The starting design was a 112-residue nanobody (VHH) modelled against a bacterial ParB/Sulfiredoxin domain-containing protein. All structures and outcomes described here reflect a computational view of the interface, and none was measured in the laboratory.

Target sequence: MKTSTKKNNQTKDSIWMKEPEDHDFPAAQDYLELLFEPDEAKKMVEKLKTAPTITKKSKDILRASKLALLPETNIHVKENLKKVQKNKKLSPILLVRGQHELIIADGYHRLCCSYYLTEDLEVPCRLI

Starting nanobody sequence: EVQLVESGGGLVQAGGSLRLSCVASGIDIDTDVIAWYRQPPGNERDWVATISKYGTSYADSVKGRFTVSRDNAKNTLYLQMNSLEPEDTATYYCWDIFKPIWGQGTLVTVSS

Co-folded model of the target and the binder:
Amino acid sequence: MKTSTKKNNQTKDSIWMKEPEDHDFPAAQDYLELLFEPDEAKKMVEKLKTAPTITKKSKDILRASKLALLPETNIHVKENLKKVQKNKKLSPILLVRGQHELIIADGYHRLCCSYYLTEDLEVPCRLI
Amino acid sequence: EVQLVESGGGLVQAGGSLRLSCVASGIDIDTDVIAWYRQPPGNERDWVATISKYGTSYADSVKGRFTVSRDNAKNTLYLQMNSLEPEDTATYYCWDIFKPIWGQGTLVTVSS
């Protein structure tokens, strides 16, 4: 059983890309500009572009952000589920430390999507 | 033609176990994302568990008690339910997340 399970888990297949996609950064900037002045948001996005990709637990991200797990019927969560069904990968989550809570600048729906697909509770992210 | 047919429901005492089956036709359960849902009487449908080629995932309320598995040769999914509680009483459905056709489901009643 353990050898068979390791054989099934030995694939390097993951639902996640190693790096963010180019369009994730303008999306993060659009969101951050609701919370910060445009020049400050732009500086945050530049830091996200050069930050290392690390892993964090999905439940910890949700708790620190004070955000709920969205249902699978949410249109954007469902769109991400469709991408994964078609063997396309999800880009890492972009995070910003806020004064009172963690800010998910981009990837909230991807995070929720991953929750329904795998018990691998660690997700790739960039945190500034 | 896609069809998912649930069976194996019934009346069971609290603390008991039950195994539900979901026979698929017209889809490949190995490649599709298939989920178990339940609808308690008079309530909304709740997600229970998902199986895909990447693994399984469970709602917190059932984790450690329920197990999803599949038999690809029979194109069948299973939901093993252990340590059943009255709160698990519901009609259980299996569902391909992208094909929004619901079957009749299978009723599980857990008595105290």

Residues are numbered sequentially along each chain, not by an antibody scheme. The nanobody lay across two stretches of the target. Against the helix bearing target Leu81 and Gln85, it placed Asp32 from CDR1, Tyr54 from CDR2, and Ile97 and Phe98 from CDR3. Against target Tyr115 to Glu119, it placed Val33, framework Trp47 and much of CDR2. Two other framework residues, Tyr37 and Asp60, made polar contacts with target Glu72 and Lys59, respectively.

## Trial 1: V33I and Y54F

With V33I and Y54F in place, predicted binding was stronger than for the starting design. Binder Val33 had rested against target Leu117, and the larger isoleucine reached Gln85 as well. Binder Phe54 kept the tyrosine's contacts with target Ile15 and Val84, nonpolar partners that plausibly suited a ring without a hydroxyl. Neither change could be credited alone, and both were carried forward.

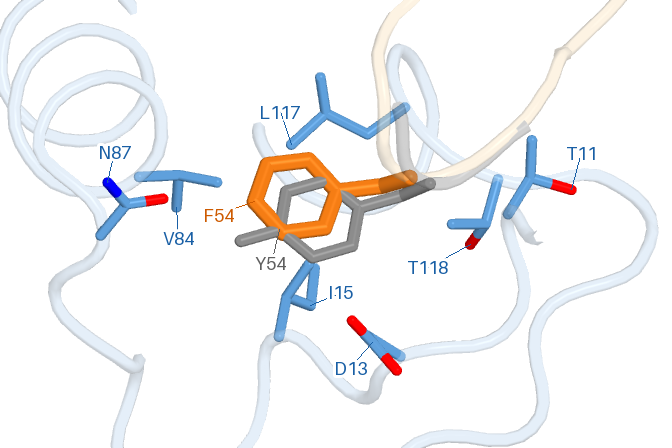
Y54F near target Ile15 and Val84, with the old side chain in gray, the new one in orange and target residues in blue. Each close-up shows one of several predicted models, with close polar atoms joined by dashes; a bond that most other predictions lack is treated as absent in the text.

## Trial 2: Y58F

The Y58F mutant was expected to bind much as the best design so far did. In CDR2, the ring still lay against target Glu119, although its backbone hydrogen bond to that residue was lost. The hydroxyl seemed dispensable, but without a gain Tyr58 stayed.

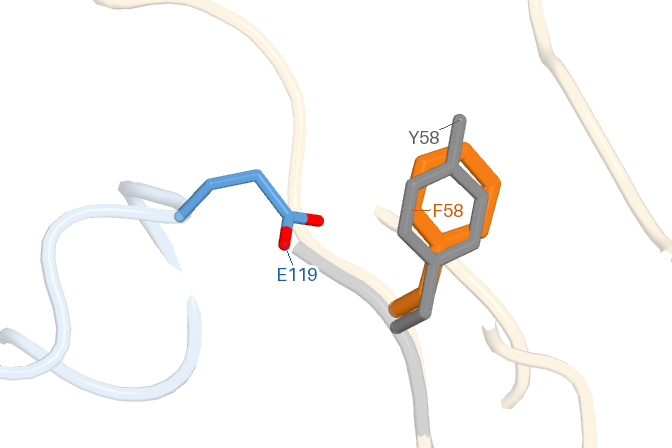
Y58F beside target Glu119.

## Trial 3: T31R

In the predictions, T31R appeared neutral and was not kept. Threonine and arginine alike only grazed target Gln85, so the added charge in CDR1 apparently found no partner.

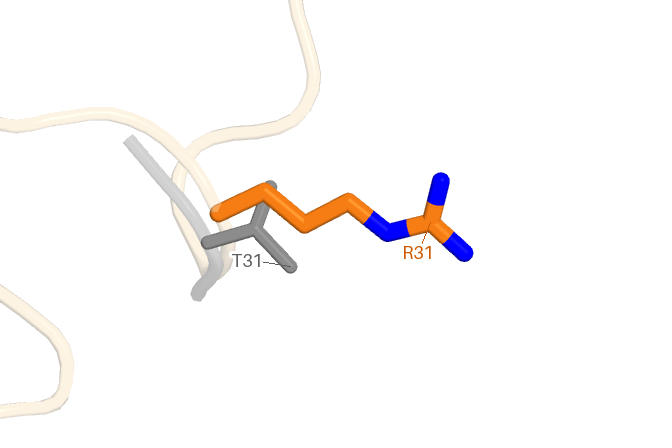
T31R, with no target residue near enough to be drawn.

## Trial 4: F98G

F98G was evaluated for its effect on binding, and the computed call was neutral. Binder Phe98 had lain along target Lys78, Leu81, Lys82 and Gln85, whereas glycine scarcely reached that helix. Other contacts shifted, with binder Ile33 gaining contact with target Val84 and a backbone hydrogen bond to Gln85, which may have offset the losses. Phe98 was retained.

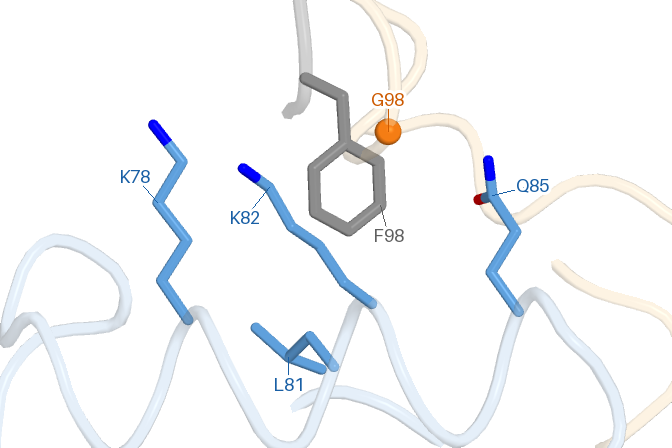
F98G with target Lys78, Leu81, Lys82 and Gln85.

## Trial 5: G55L

The G55L variant's modelled grip was far looser than that of the best design so far. Gly55 in CDR2 had only brushed target Leu117, yet with leucine there the nanobody could not be placed reliably. Glycine fits tight spaces and allows unusual backbone angles, and the loop may have needed either property.

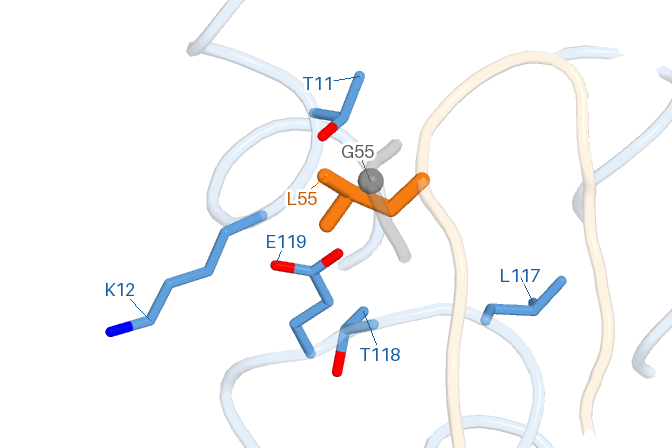
G55L near target Leu117, Thr118 and Glu119.

## Trial 6: Y58Q

With Y58Q, predicted binding stayed put, and the change was set aside. Glutamine hydrogen-bonded to target Glu119 without the packing that tyrosine had provided, suggesting that this position did not require a ring.

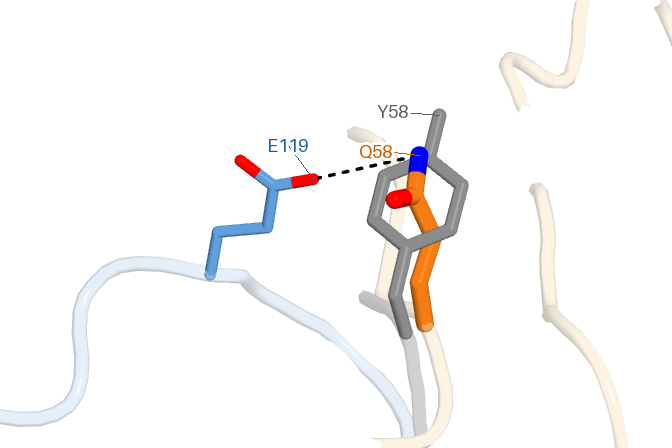
Y58Q beside target Glu119.

## Trial 7: G55H and S57K

With G55H and S57K in place, computed binding was weaker than for the best design so far. Binder Ser57 had hydrogen-bonded to the backbone of target Tyr115 and touched Tyr116, but the variant gave no dependable arrangement for comparison. Both changes enlarged small CDR2 residues, and either could have been responsible.

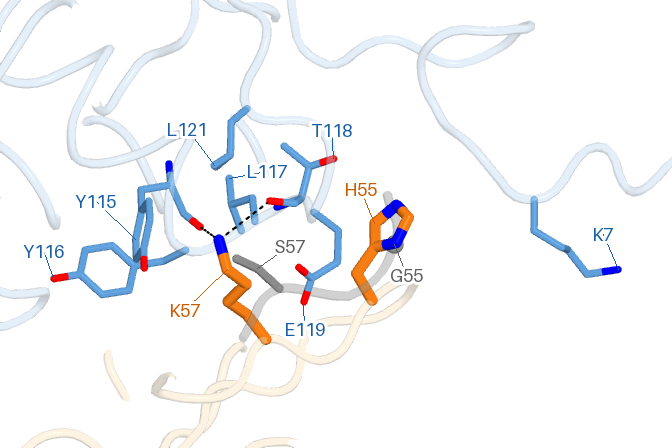
G55H and S57K alongside target Tyr115 to Glu119.

## Trial 8: G55S and F98A

The mutant carrying G55S and F98A was expected to bind far less avidly than the best design so far, and its position on the target was uncertain. Because removing the binder's Phe98 ring had been tolerated in trial 4, suspicion fell on the loss of Gly55, even to a residue as small as serine. The pairing left this unproven.

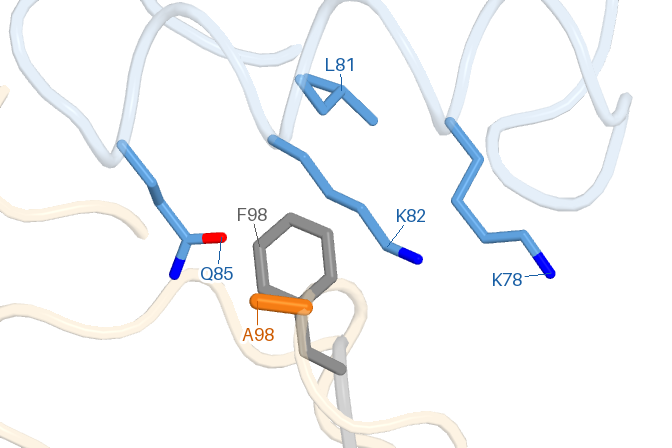
F98A with target Lys78, Leu81, Lys82 and Gln85.

## Trial 9: F98M

As modelled, F98M appeared neutral and was not adopted. Methionine kept contact with target Lys82 and Gln85 but gave up Lys78 and Leu81. Binder Ile33 again gained a backbone hydrogen bond to target Gln85, consistent with an interface able to adjust around position 98.

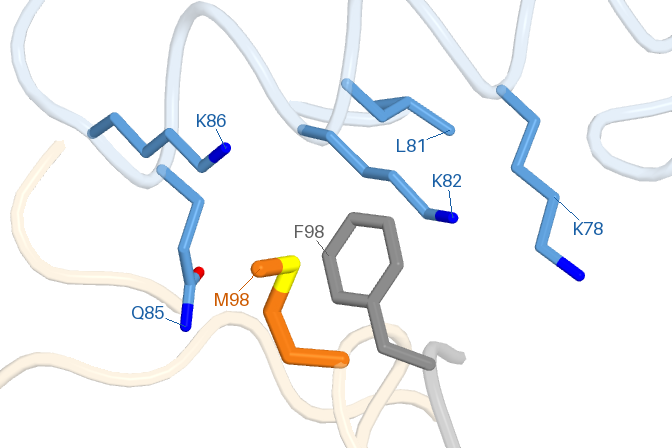
F98M with target Lys78, Leu81, Lys82, Gln85 and Lys86.

## Trial 10: G55L and I97Y

G55L and I97Y were evaluated together, and the prediction was strongly unfavorable. Binder Ile97 had touched target Leu81 and made a backbone hydrogen bond to Lys78, while the variant had no trustworthy placement. G55L alone had already caused a large decline, so the tyrosine's own effect remained unknown.

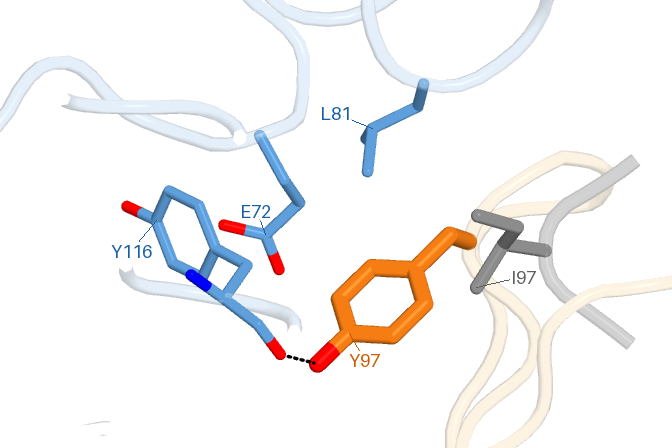
I97Y near target Glu72, Leu81 and Tyr116.

## Trial 11: S57M

The S57M variant's predicted grip was looser than that of the best design so far. Methionine spread over target Tyr116 to Glu119 but lost the serine's hydrogen bond to the Tyr115 backbone. Binder Thr50 and Thr56 also lost hydrogen bonds to the target backbone. Broader packing apparently did not repay the disruption of this close polar fit.

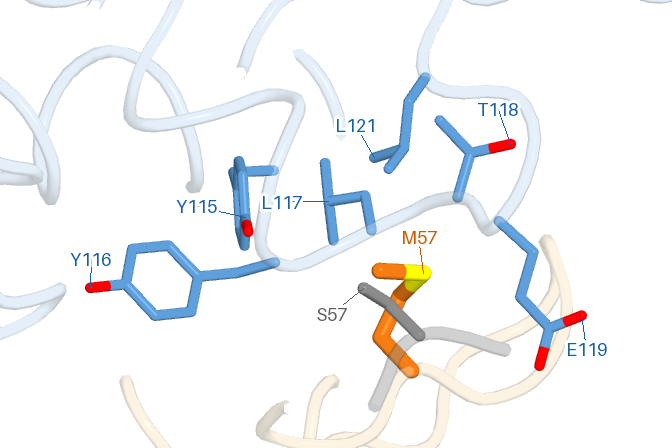
S57M alongside target Tyr115 to Glu119.

## Trial 12: F54G

With F54G, computed binding went down sharply. Binder Phe54 had nestled against target Ile15 and Val84, and without its ring no convincing complex emerged. This nonpolar contact probably anchored CDR2, in contrast to the more expendable ring of binder Phe98.

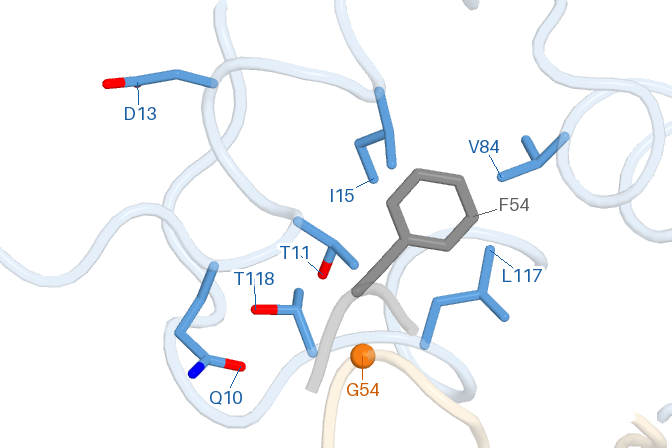
F54G near target Asp13, Ile15 and Val84.

## Trial 13: S52Q

With S52Q in place, predicted binding was far weaker than for the best design so far. Binder Ser52 had made only glancing contact with target Leu117, and the variant could not be positioned with confidence. The contacts did not explain the decline, although glutamine may have crowded CDR2.

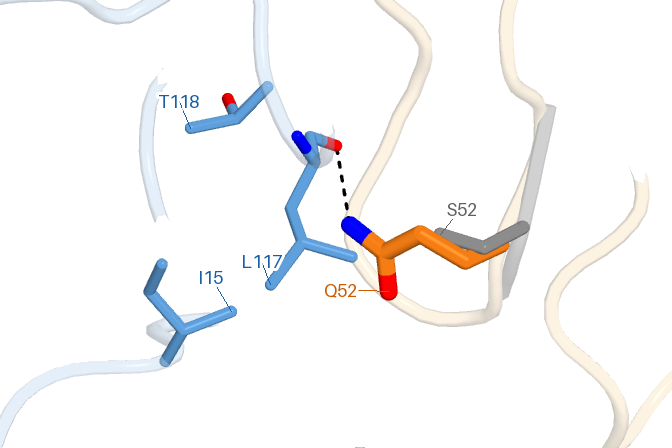
S52Q near target Ile15, Leu117 and Thr118.

## Trial 14: F54Q

The F54Q mutant was expected to bind far less avidly than the best design so far, and it yielded no reliable binding geometry. Glutamine, unlike glycine, offered some bulk, but its amide was a poor match for target Ile15 and Val84. The site seemed to need a large hydrophobic surface, and binder Phe54 stayed.

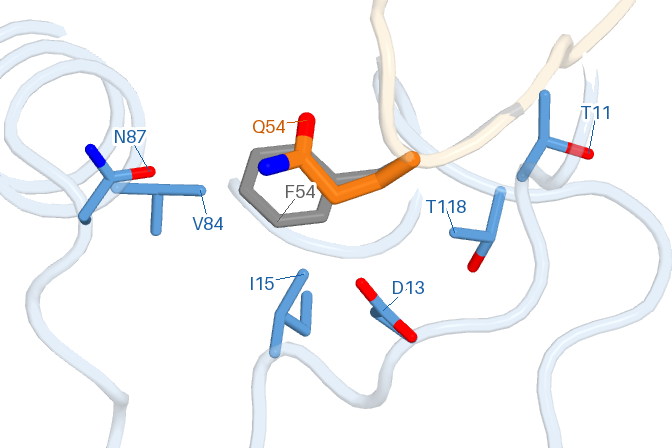
F54Q laid onto the earlier design's pose, near target Ile15 and Val84.

## Trial 15: P100D

In the predictions, P100D appeared to boost binding and was carried forward. Pro100 in CDR3 had made no lasting target contact, whereas aspartate formed a salt bridge with target Lys78. The charge pair was a likely cause, although replacing proline may also have relaxed the loop. Among other shifts, binder Ile97 gained packing against target Lys78, and binder Thr50 moved its hydrogen bond from the target's Tyr116 backbone to Glu72.

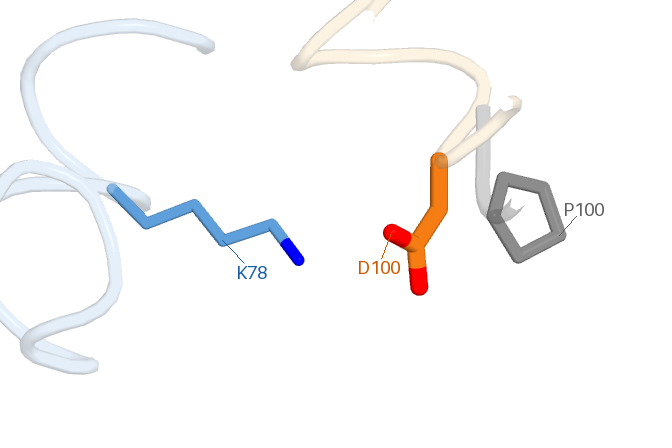
P100D beside target Lys78.

## Trial 16: T50L

T50L was evaluated against the best design so far, now carrying Asp100, and the computed call was unfavorable. In CDR2, leucine still touched target Tyr116 but lost the threonine's hydrogen bond and packing with Glu72. Binder Thr56 and Ser57 also lost or switched hydrogen bonds to the target backbone. A small hydroxyl-bearing residue seemed better suited beside the carboxylate, and Thr50 remained.

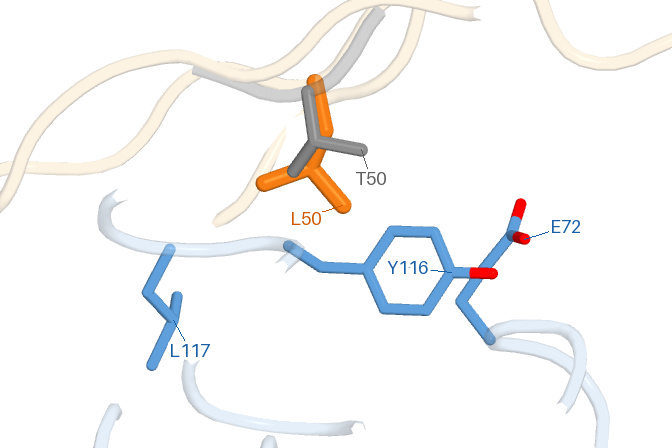
T50L with target Glu72, Tyr116 and Leu117.

## Trial 17: K99N

The K99N variant's modelled grip was tighter than that of the best design so far, and the change was kept. Neither residue at this CDR3 position made persistent target contact, although binder Trp47 gained a hydrogen bond to target Glu72. Direct contacts therefore did not explain the gain, but removing a positive charge may have eased approach to the lysine-rich target helix.

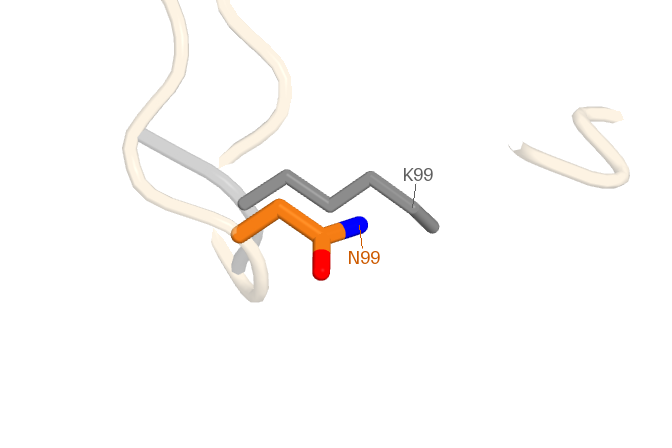
K99N, with no target residue near enough to be drawn.

## The final design and the target's preferences

The best design overall came from trial 17 and combined V33I, Y54F, K99N and P100D. It was predicted to bind far better than the starting design, through a confidently modelled interface.

Final nanobody sequence: EVQLVESGGGLVQAGGSLRLSCVASGIDIDTDIIAWYRQPPGNERDWVATISKFGTSYADSVKGRFTVSRDNAKNTLYLQMNSLEPEDTATYYCWDIFNDIWGQGTLVTVSS

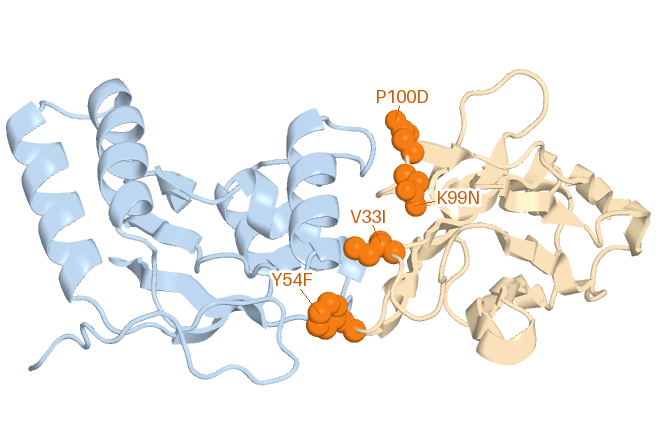
The final complex, with the target in pale blue, the binder in pale orange and the side chains that differ from the start as orange spheres.

The predictions favored an aromatic ring at binder position 54 against target Ile15 and Val84, accompanied by isoleucine at 33 near target Gln85 and Leu117. They also favored small hydrogen-bonding residues at binder positions 50 and 57, facing target Glu72 and the Tyr115 backbone. In CDR3, they preferred aspartate at 100 opposite target Lys78, and neutral asparagine over lysine at 99. Framework Tyr37, Trp47 and Asp60 contributed contacts but were never varied, while binder positions 31, 58 and 98 tolerated the single changes tried.

The changes to avoid, as far as the predictions went, clustered in CDR2: removing the ring at 54, enlarging Thr50, Ser52 or Ser57, and replacing Gly55, without which every variant tried fared worse.